Biochemist: An asparagine in a target loop, followed by a proline and two isoleucines, marks this site on phosphoribosylformylglycinamidine synthase subunit PurS. The binder is an antibody Fv.

The target sequence is MLIAKVYITLKKGILDPQGKAVKGALHSLGYEEVKEVRVGKYIELTFEDGDLSLLKDKVDEMCKRILTNPIIEDYTFEIVEG

The starting design is VH: QVQLVQSGAEVKKPGSSVKVSCKASGGSIRTSLISWVRQAPGQGLEWMGWIIPIYEATNYAQKFQGRVIITADESSNTAYMELNSLKSEDTAVYYCAKGAQTLDLFGSIYYDLYFVIWGQGTMVTVSS VL: DIVLTQTPLSLPVSLGDQASISCRSSQSLLKFSGINLLHWYLQKPGQSPKLLIYKVSNRFSGVPDRFSGSGSGTDFTLKISRVEAEDLGVYFCSQDVHDYPPTFGAGTKLELK

The two are predicted to dock like this:
């Protein structure tokens, strides 16, 4: 089995409203050493064994087509054996 | 039924600045992508930049980088475009426009850069 | 930047004619399997642009079915099956391909003979 691990975050340099809210909550609980909070999405896609190069192209297409908002998000992924 | 209403026409001298407003009604600009597009007399349309207020995110066309500032005031539901160091070539009608948006698979707003709602336009004339 | 070239720049018609407007892109606008990021606007005299068609062939709300769009890759066409007086004005194509700034064609003026 092959597993694509997809990591999705807001683009650097834009405000993360969810991260800002989480940071505020952490500060109110006394964790003031937290300087920044960024909240992202983690997606695992599982595949039958096959051609890794073709799978990389397909996963990249899935990210661009449907898994991300390209105006506000960036992604990375890795494919591993599971 | 979102509507965008812009401030009135302006006549400016070279080297000065202009700030055009774009007030939304019938919906909030907070989660909207608001773009600014200009049209010089007898010419086509030129995208200048966008703002998404909730993200405090802006993106500027390279041609205008360093001269344009796009802002929003959520309390007045108004976006602004300020263009500095005006030249005669900046004489144009300036439009604000709202980008298309849908919900993505995760319930977040997915933004496009085709424009579903346009302001009426603001003529800015730069002459000595 | 992606350059959009429209032809013709001026299209004189009689009411009831079929009209066809071409838009050619300097790069493919096909970003996902089957999706082209090409759109059409109409700017009537004295008005702001209005969206007609998005993503090649999808009519925006309130746009009559006499408007249709087609094409793929670099070549796109807007057709009007029977031109009405309210269709007169300047037609612009545009693109919003990811990683590029949005750009517009120079426009095609649809006008009476």
């Amino acid at each position: 089995m092959l597993i694509a691990k997809v990591y999705i975050t807001l683009k650097k340099g834009i405000l993360d409203p969810q991260g800002k809210a989480v940071k505020g909550a952490l500060h109110s609980l006394g964790y003031e050493e937290v300087k920044e909070v960024r909240v992202g999405k983690y997606i695992e896609l599982t595949f039958e064994d096959g051609d890794l190069s073709l799978l990389k192209d397909k996963v990249d297409e899935m990210c661009k087509r449907i898994l991300t908002n390209p105006i506000i998000e960036d992604y990375t992924f890795e494919i591993v054996e599971g | 039924q979102v509507q965008l209403v812009q401030s009135g026409a302006e006549v400016k001298k070279p080297g000065s600045s202009v700030k055009v407003s774009c007030k939304a009604s019938g919906g909030s600009i907070r989660t909207s992508l608001i773009s600014w597009v200009r049209q010089a007399p007898g010419q086509g349309l030129e995208w200048m930049g966008w703002i998404i207020p909730i993200y405090e995110a802006t993106n500027y066309a390279q041609k205008f980088q360093g001269r344009v500032i796009i802002t929003a005031d959520e309390s007045s539901n108004t976006a602004y475009m300020e263009l500095n160091s005006l030249k005669s070539e900046d004489t144009a009608v300036y439009y604000c426009a709202k980008g298309a948006q849908t919900l993505d698979l995760f319930g977040s707003i997915y933004y496009d850069l085709y424009f579903v709602i346009w302001g009426q336009g603001t003529m800015v004339t730069v002459s000595s | 930047d992606i350059v959009l070239t429209q032809t013709p720049l001026s299209l004189p018609v009689s009411l009831g004619d079929q009209a066809s407007i071409s838009c050619r892109s300097s790069q493919s606008l096909l970003k996902f399997s089957g999706i082209n990021l090409l759109h059409w606007y109409l700017q009537k005299p004295g008005q702001s642009p209005k969206l007609l068609i998005y993503k090649v062939s999808n009519r925006f709300s309130g746009v009559p079915d006499r408007f249709s769009g087609s094409g793929s890759g670099t070549d796109f066409t807007l057709k009007i099956s029977r031109v009405e007086a309210e269709d007169l004005g300047v037609y612009f194509c545009s693109q919003d391909v990811h990683d590029y700034p949005p750009t517009f064609g120079a426009g095609t003026k649809l006008e009476l003979k």

Structural biologist: All structures and outcomes here are computed predictions, untested by experiment. Numbering is sequential along each chain. Binder residues carry VH or VL; the others are the target's. The reference is the best design so far.

Biochemist: Take isoleucine in place of VH Leu105, valine of VH Phe106, histidine of VH Ile109 and serine of VH Leu113, all in CDR-H3.

Structural biologist: In order, the originals touch Ile66; Lys41 and Ile43; Asn69 and Ile72, faintly; and Ile71. The candidate falls far behind in the prediction, with no reliable placement. Lost hydrophobic bulk may be responsible.

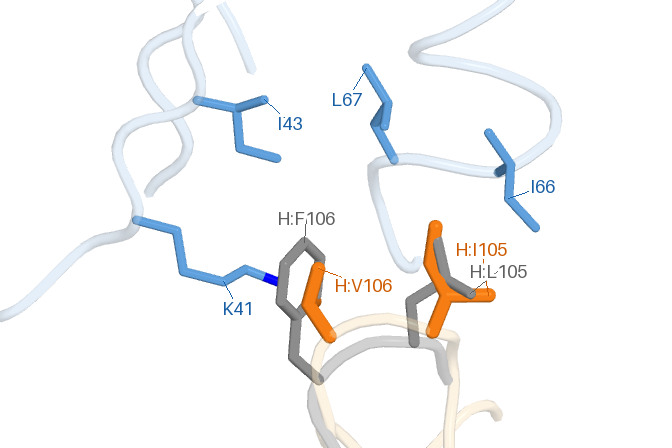
Valine in place of VH Phe106 and isoleucine of VH Leu105 near Lys41, Ile43 and Ile66, with old side chains gray, new ones orange and target residues blue. The close-ups each come from a single predicted structure, whose polar contacts are dashed; the description keeps to bonds found in a majority of the models.

Biochemist: And threonine in place of VH Phe106, histidine of VH Tyr110 and valine of VH Tyr111?

Structural biologist: VH Phe106 covers Lys41 and Ile43, VH Tyr110 meets Asn69 and Pro70, and VH Tyr111 meets Ile71 and Ile72. This is predicted to be very damaging. No clear pose emerges, perhaps because three large rings go together.

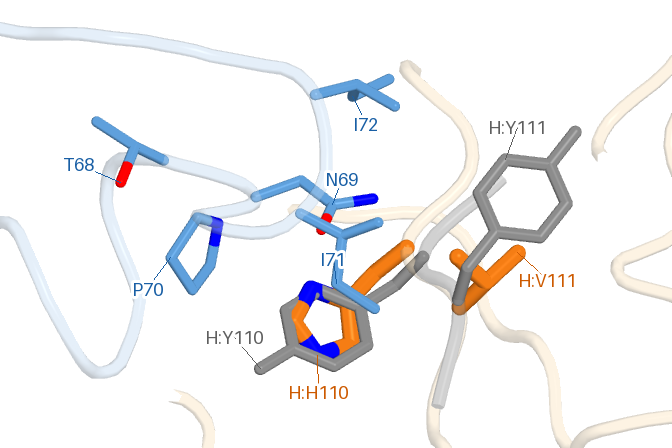
Histidine in place of VH Tyr110 and valine of VH Tyr111, near Asn69 through Ile72.

Biochemist: What about isoleucine in place of VH Leu105 alone?

Structural biologist: The leucine rests against Ile66. The change is predicted to be tolerated, without gain, so the reference stays. Isoleucine keeps that contact, as suits a similarly sized hydrophobe.

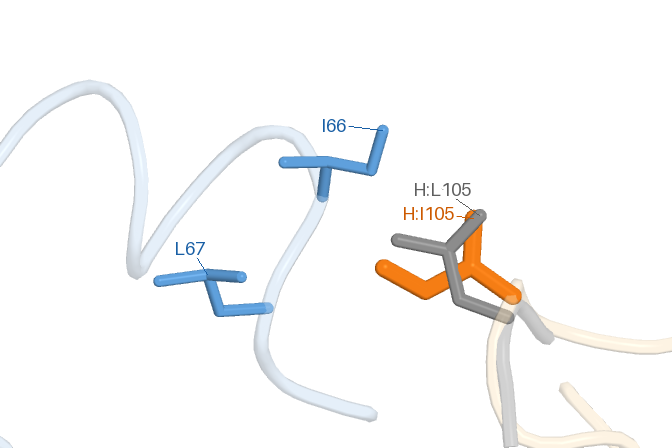
Isoleucine in place of VH Leu105, near Ile66 and Leu67.

Biochemist: Aspartate in place of VL Gly34, in CDR-L1?

Structural biologist: The glycine has no steady contact. The modelled interaction gets stronger, and this becomes the reference. Aspartate forms a salt bridge with helical Arg65, the likely source of the gain.

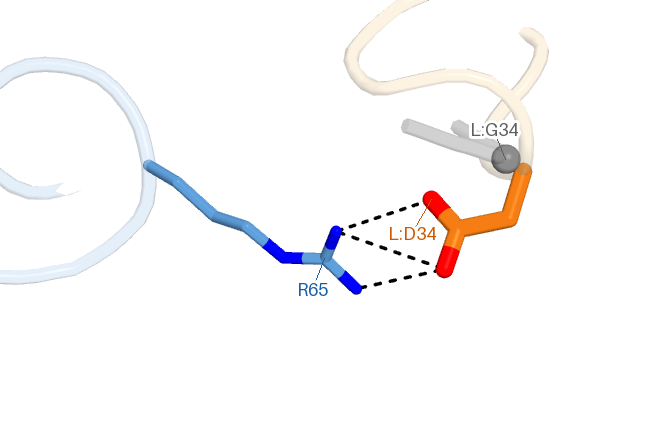
Aspartate in place of VL Gly34, near Arg65.

Biochemist: Next, tyrosine in place of VH Leu33, asparagine of both VH Tyr55 and VH Tyr110, and tryptophan of VL Ile35.

Structural biologist: VH Leu33, in CDR-H1, touches Ile71. VH Tyr55, in CDR-H2, nestles among Leu10, Ile14, Pro17 and Ile72, hydrogen-bonding backbone to backbone with Leu15. VH Tyr110 covers Asn69 and Pro70; VL Ile35 grazes Arg65. The candidate underperforms badly in silico and docks uncertainly. Asparagines probably cannot replace those rings' nonpolar surface.

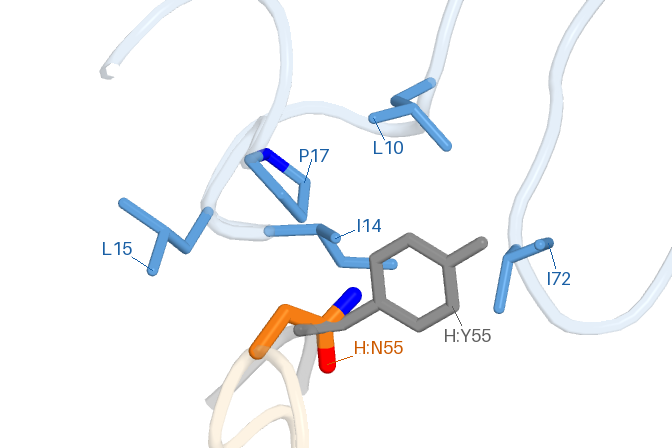
Asparagine in place of VH Tyr55, overlaid on the reference pose near Leu10, Ile14, Pro17 and Ile72.

Biochemist: Alanine in place of VH Tyr55, methionine of VH Leu105, tryptophan of VH Tyr111 and tyrosine of VL Phe32?

Structural biologist: The originals respectively fill the Ile14 patch, touch Ile66, brush Ile71 and Ile72, and lie along Glu61, Lys64 and Arg65. These changes are expected to hurt greatly. The pose is unresolved; alanine may leave the patch bare.

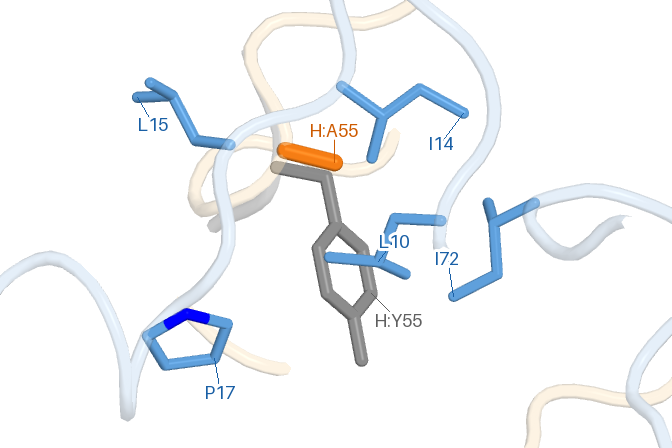
Alanine in place of VH Tyr55, near Leu10, Ile14, Pro17 and Ile72.

Biochemist: Just isoleucine in place of VH Tyr111?

Structural biologist: The tyrosine only brushes Ile71 and Ile72. The modelled interaction gets weaker. Isoleucine grazes Ile71 alone. VH Ile109 gains a backbone hydrogen bond to Asn69, but VH Asp104 loses its bond there, VH Tyr55 loses Leu10 and VH Ala57 loses Ile14. The tyrosine may brace neighbouring loops.

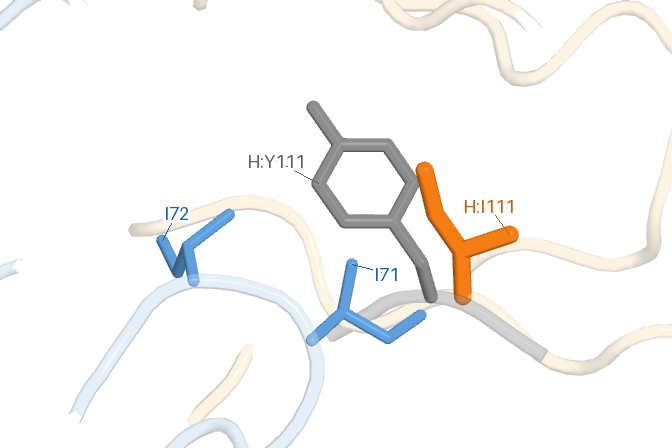
Isoleucine in place of VH Tyr111, near Ile71 and Ile72.

Biochemist: Methionine in place of VH Leu105, phenylalanine of VH Tyr111 and histidine of VL Asp34?

Structural biologist: Their present partners are Ile66, the Ile71 and Ile72 pair, and Arg65. The candidate comes out far behind in the prediction, without a trustworthy pose. Removing the charge opposite Arg65 plausibly contributes.

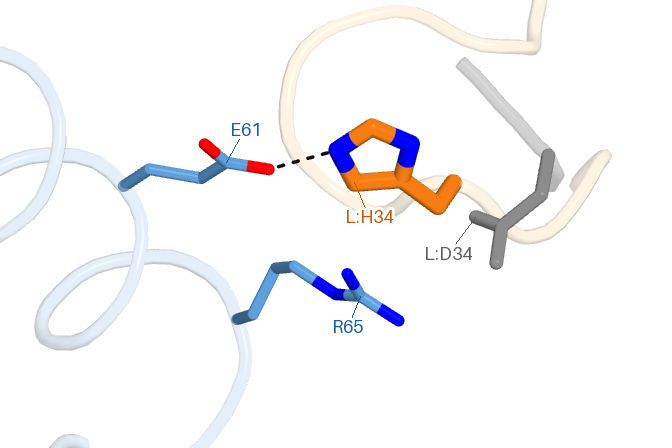
Histidine in place of VL Asp34, near Glu61 and Arg65.

Biochemist: Consider tryptophan in place of VH Leu33, valine of VH Ala57 and tyrosine of VH Leu105.

Structural biologist: The originals touch Ile71, Ile14 and Ile66, respectively. The set is predicted to be damaging. Those contacts persist and VH Ile109 bonds to Asn69, but VH Tyr55 loses Leu10, VH Tyr110 loses Pro70 and VH Asp104 loses its hydrogen bond. Added bulk may shift the fit.

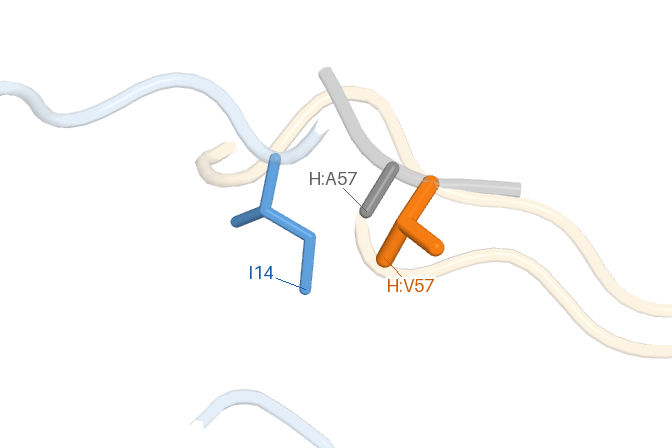
Valine in place of VH Ala57, near Ile14.

Biochemist: Tryptophan in place of VH Tyr55, glycine of VH Asp104, proline of VH Leu105 and methionine of VL Phe32?

Structural biologist: These positions engage the Ile14 patch, Asn69, Ile66 and the Arg65 helix. The modelled interaction gets much weaker, and placement is uncertain. Glycine and proline could distort CDR-H3, though nothing isolates them.

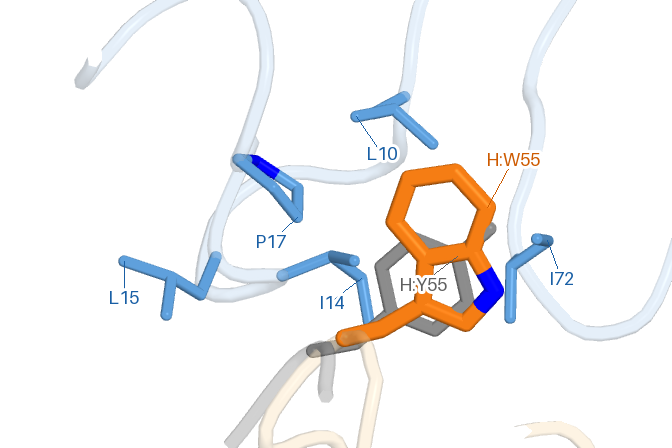
Tryptophan in place of VH Tyr55, near Leu10, Ile14, Pro17 and Ile72.

Biochemist: Phenylalanine in place of both VH Leu105 and VH Tyr111, leucine of VH Phe106 and isoleucine of VL Asp34?

Structural biologist: VH Leu105 meets Ile66, VH Tyr111 skims Ile71 and Ile72, VH Phe106 spans Lys41, Ile43 and Leu67, and VL Asp34 pairs with Arg65. In silico this underperforms severely, yielding no dependable complex. The missing salt bridge is one suspect.

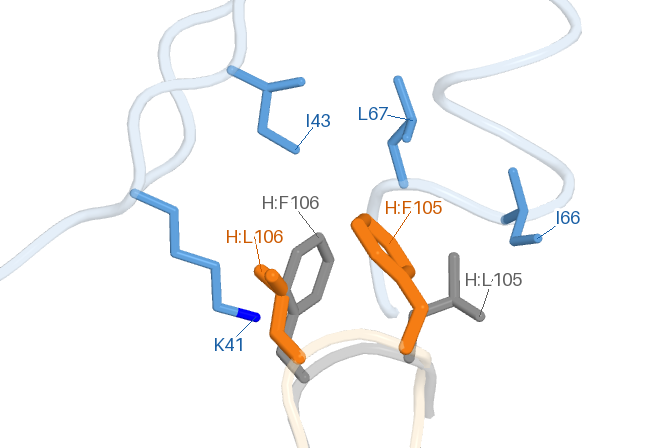
Leucine in place of VH Phe106 and phenylalanine of VH Leu105, near Lys41, Ile43, Ile66 and Leu67.

Biochemist: Lysine in place of VH Tyr55, glutamate of VH Asp104, glycine of VH Phe106 and isoleucine of VH Tyr110?

Structural biologist: The aspartate bonds to Asn69, and the rings cover Ile14, Ile43 and Pro70, among others. Expect this to hurt heavily. No convincing pose remains, probably reflecting the loss of aromatic packing.

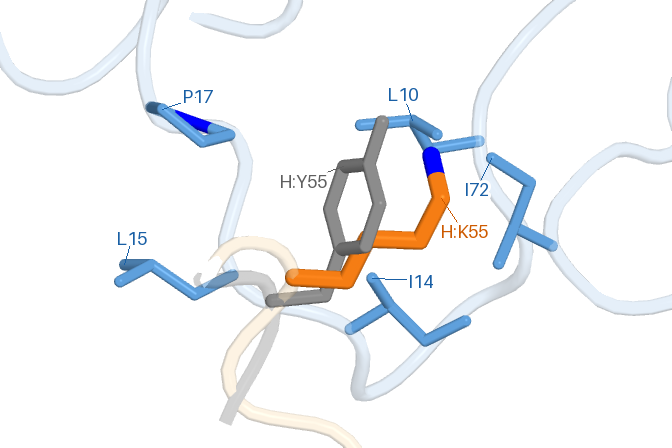
Lysine in place of VH Tyr55, overlaid on the reference pose near Leu10, Ile14, Pro17 and Ile72.

Biochemist: Serine in place of VH Pro53, threonine of VH Ile109 and isoleucine of VL Pro102?

Structural biologist: The prolines, in CDR-H2 and CDR-L3, make no steady contact; VH Ile109 grazes Asn69 and Ile72. The prediction comes out level, leaving the reference unchanged. Only threonine engages, through a backbone hydrogen bond to Asn69. That may offset VH Asp104 losing its bond and VH Phe106 losing Leu67.

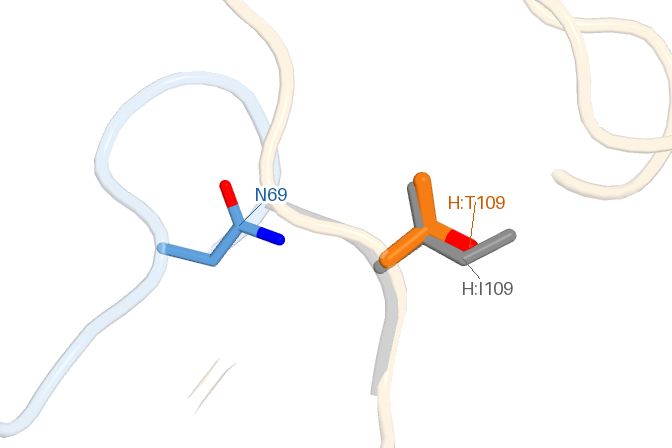
Threonine in place of VH Ile109, near Asn69.

Biochemist: Glutamate in place of VH Ala57?

Structural biologist: The alanine sits against Ile14. This single change is predicted to be severely damaging, leaving the pose undefined. A carboxylate is probably costly to bury against that nonpolar side chain.

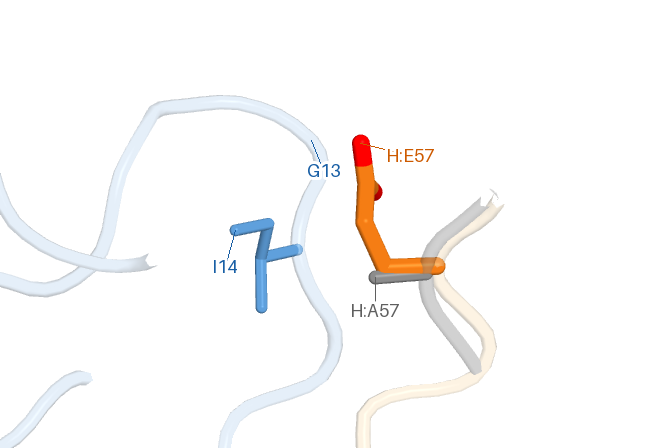
Glutamate in place of VH Ala57, near Gly13 and Ile14.

Biochemist: Phenylalanine in place of both VH Tyr55 and VH Tyr111, with isoleucine of VL Asp34?

Structural biologist: The tyrosines fill the Ile14 patch and skim Ile71 and Ile72; the aspartate pairs with Arg65. The candidate lands far behind in the prediction, with no settled placement. The lost hydroxyls, the lost charge or both could matter.

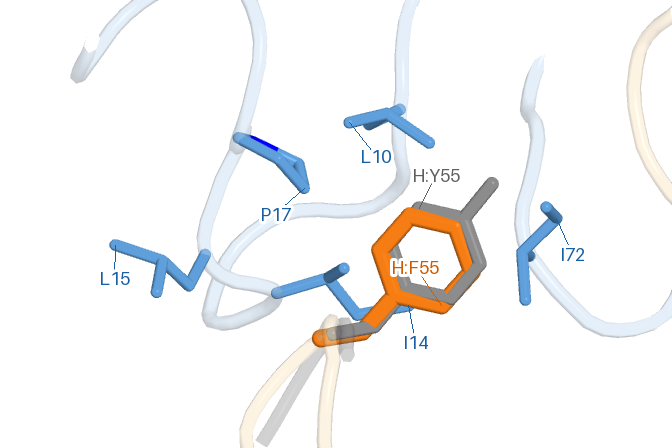
Phenylalanine in place of VH Tyr55, near Leu10, Ile14, Pro17 and Ile72.

Biochemist: Tyrosine in place of VL His98, in CDR-L3?

Structural biologist: The histidine leans on Pro70. The modelled interaction holds steady, so the reference stands. Tyrosine also meets Pro70, suggesting either ring serves.

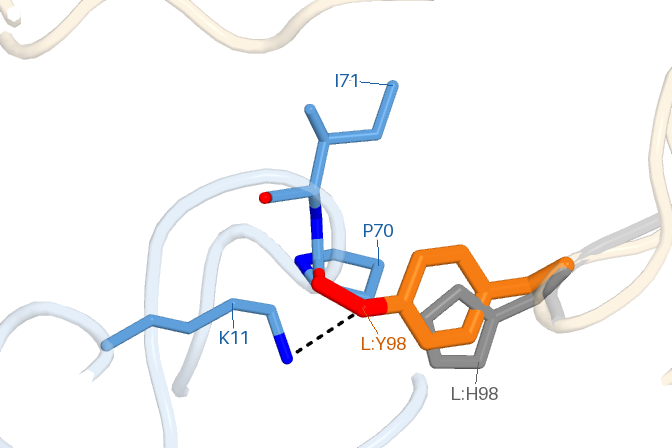
Tyrosine in place of VL His98, near Lys11, Pro70 and Ile71.

Biochemist: Methionine in place of VH Ile54, tyrosine of VH Ala57 and isoleucine of VH Leu105?

Structural biologist: The originals touch Pro17, Ile14 and Ile66. Together the changes are predicted to be advantageous, and all enter the reference. Methionine only grazes Leu15 and Pro17, isoleucine keeps Ile66, and tyrosine reaches Lys11 as well as Ile14. VH Tyr111 also settles against Ile71. The new uncharged ring may help by covering more nonpolar surface, but its effect is not isolated.

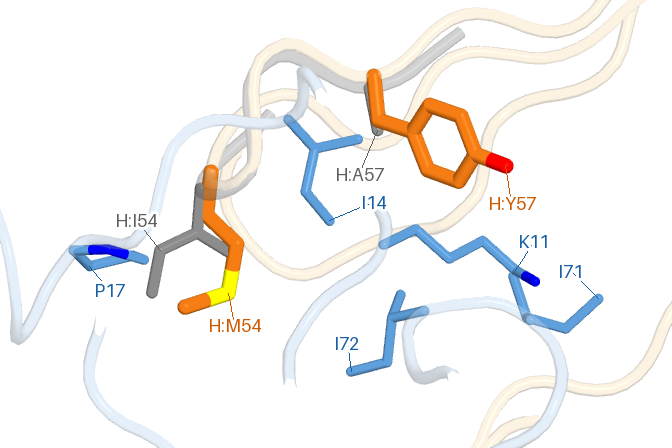
Tyrosine in place of VH Ala57 and methionine of VH Ile54, near Lys11, Ile14 and Pro17.

Biochemist: Threonine in place of VH Ile109, tyrosine of VL Lys31, alanine of VL Phe32 and isoleucine of VL Pro102?

Structural biologist: VH Ile109 now bonds to Asn69 through its backbone. VL Phe32 lies along Glu61, Lys64 and Arg65, with a backbone bond to Arg65; the other two lack steady contacts. This outperforms the reference in silico and replaces it.

Threonine keeps the Asn69 bond, and VL Ile102 stays clear. VL Tyr31 rests against Lys64 and Pro70 and hydrogen-bonds to the Lys64 backbone. VL Ala32 retains Arg65, while VL Ser33 gains a bond to Glu61. VH Asp104 loses packing with Asn69, and VH Phe106 with Leu67. Moving the ring along CDR-L1 plausibly explains the gain, though the changes come together.

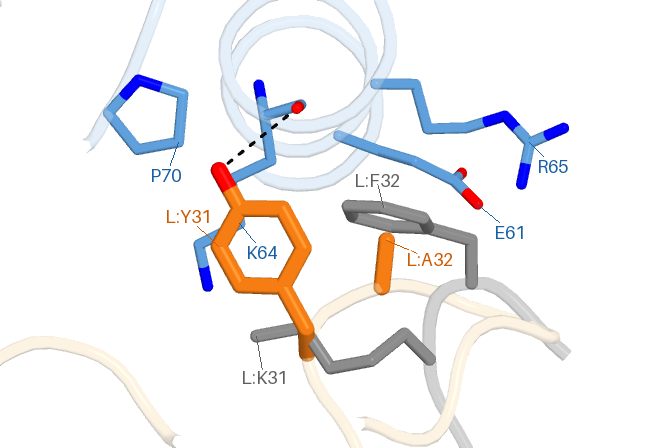
Alanine in place of VL Phe32 and tyrosine of VL Lys31, near Glu61, Lys64, Arg65 and Pro70.

Biochemist: Which design is best overall?

Structural biologist: That candidate, far ahead of the start in the prediction, with a moderately confident interface. Its sequence is VH: QVQLVQSGAEVKKPGSSVKVSCKASGGSIRTSLISWVRQAPGQGLEWMGWIIPMYEYTNYAQKFQGRVIITADESSNTAYMELNSLKSEDTAVYYCAKGAQTLDIFGSTYYDLYFVIWGQGTMVTVSS VL: DIVLTQTPLSLPVSLGDQASISCRSSQSLLYASDINLLHWYLQKPGQSPKLLIYKVSNRFSGVPDRFSGSGSGTDFTLKISRVEAEDLGVYFCSQDVHDYPITFGAGTKLELK

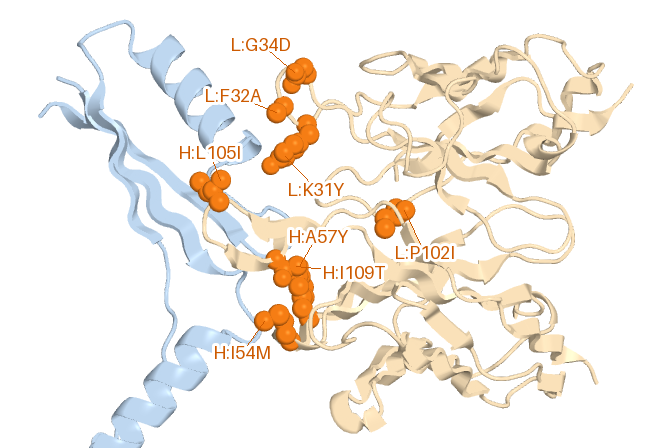
The final complex, with the target pale blue, the binder pale orange and side chains differing from the start as orange spheres.

Biochemist: So what does this target want?

Structural biologist: The predictions favor hydrophobic cover with a few polar anchors. Aromatics carry much of it: VH Tyr55 and VH Tyr57 around Ile14, VH Phe106 on Lys41 and Ile43, VH Tyr110 and VL Tyr31 at Pro70, and VH Trp50 and VH Tyr111 at Ile71, alongside VH Leu113. Leucine or isoleucine suits VH 105, and histidine or tyrosine suits VL 98. VL Asp34 supplies negative charge opposite Arg65, while VH Asp104 and the VH Thr109 backbone hydrogen-bond to Asn69.

The predictions disfavor glutamate at VH 57 and isoleucine at VH 111. Replacing VH Tyr55, VH Phe106, VH Tyr110 or VL Asp34 also looks risky, though that evidence comes only from combined changes.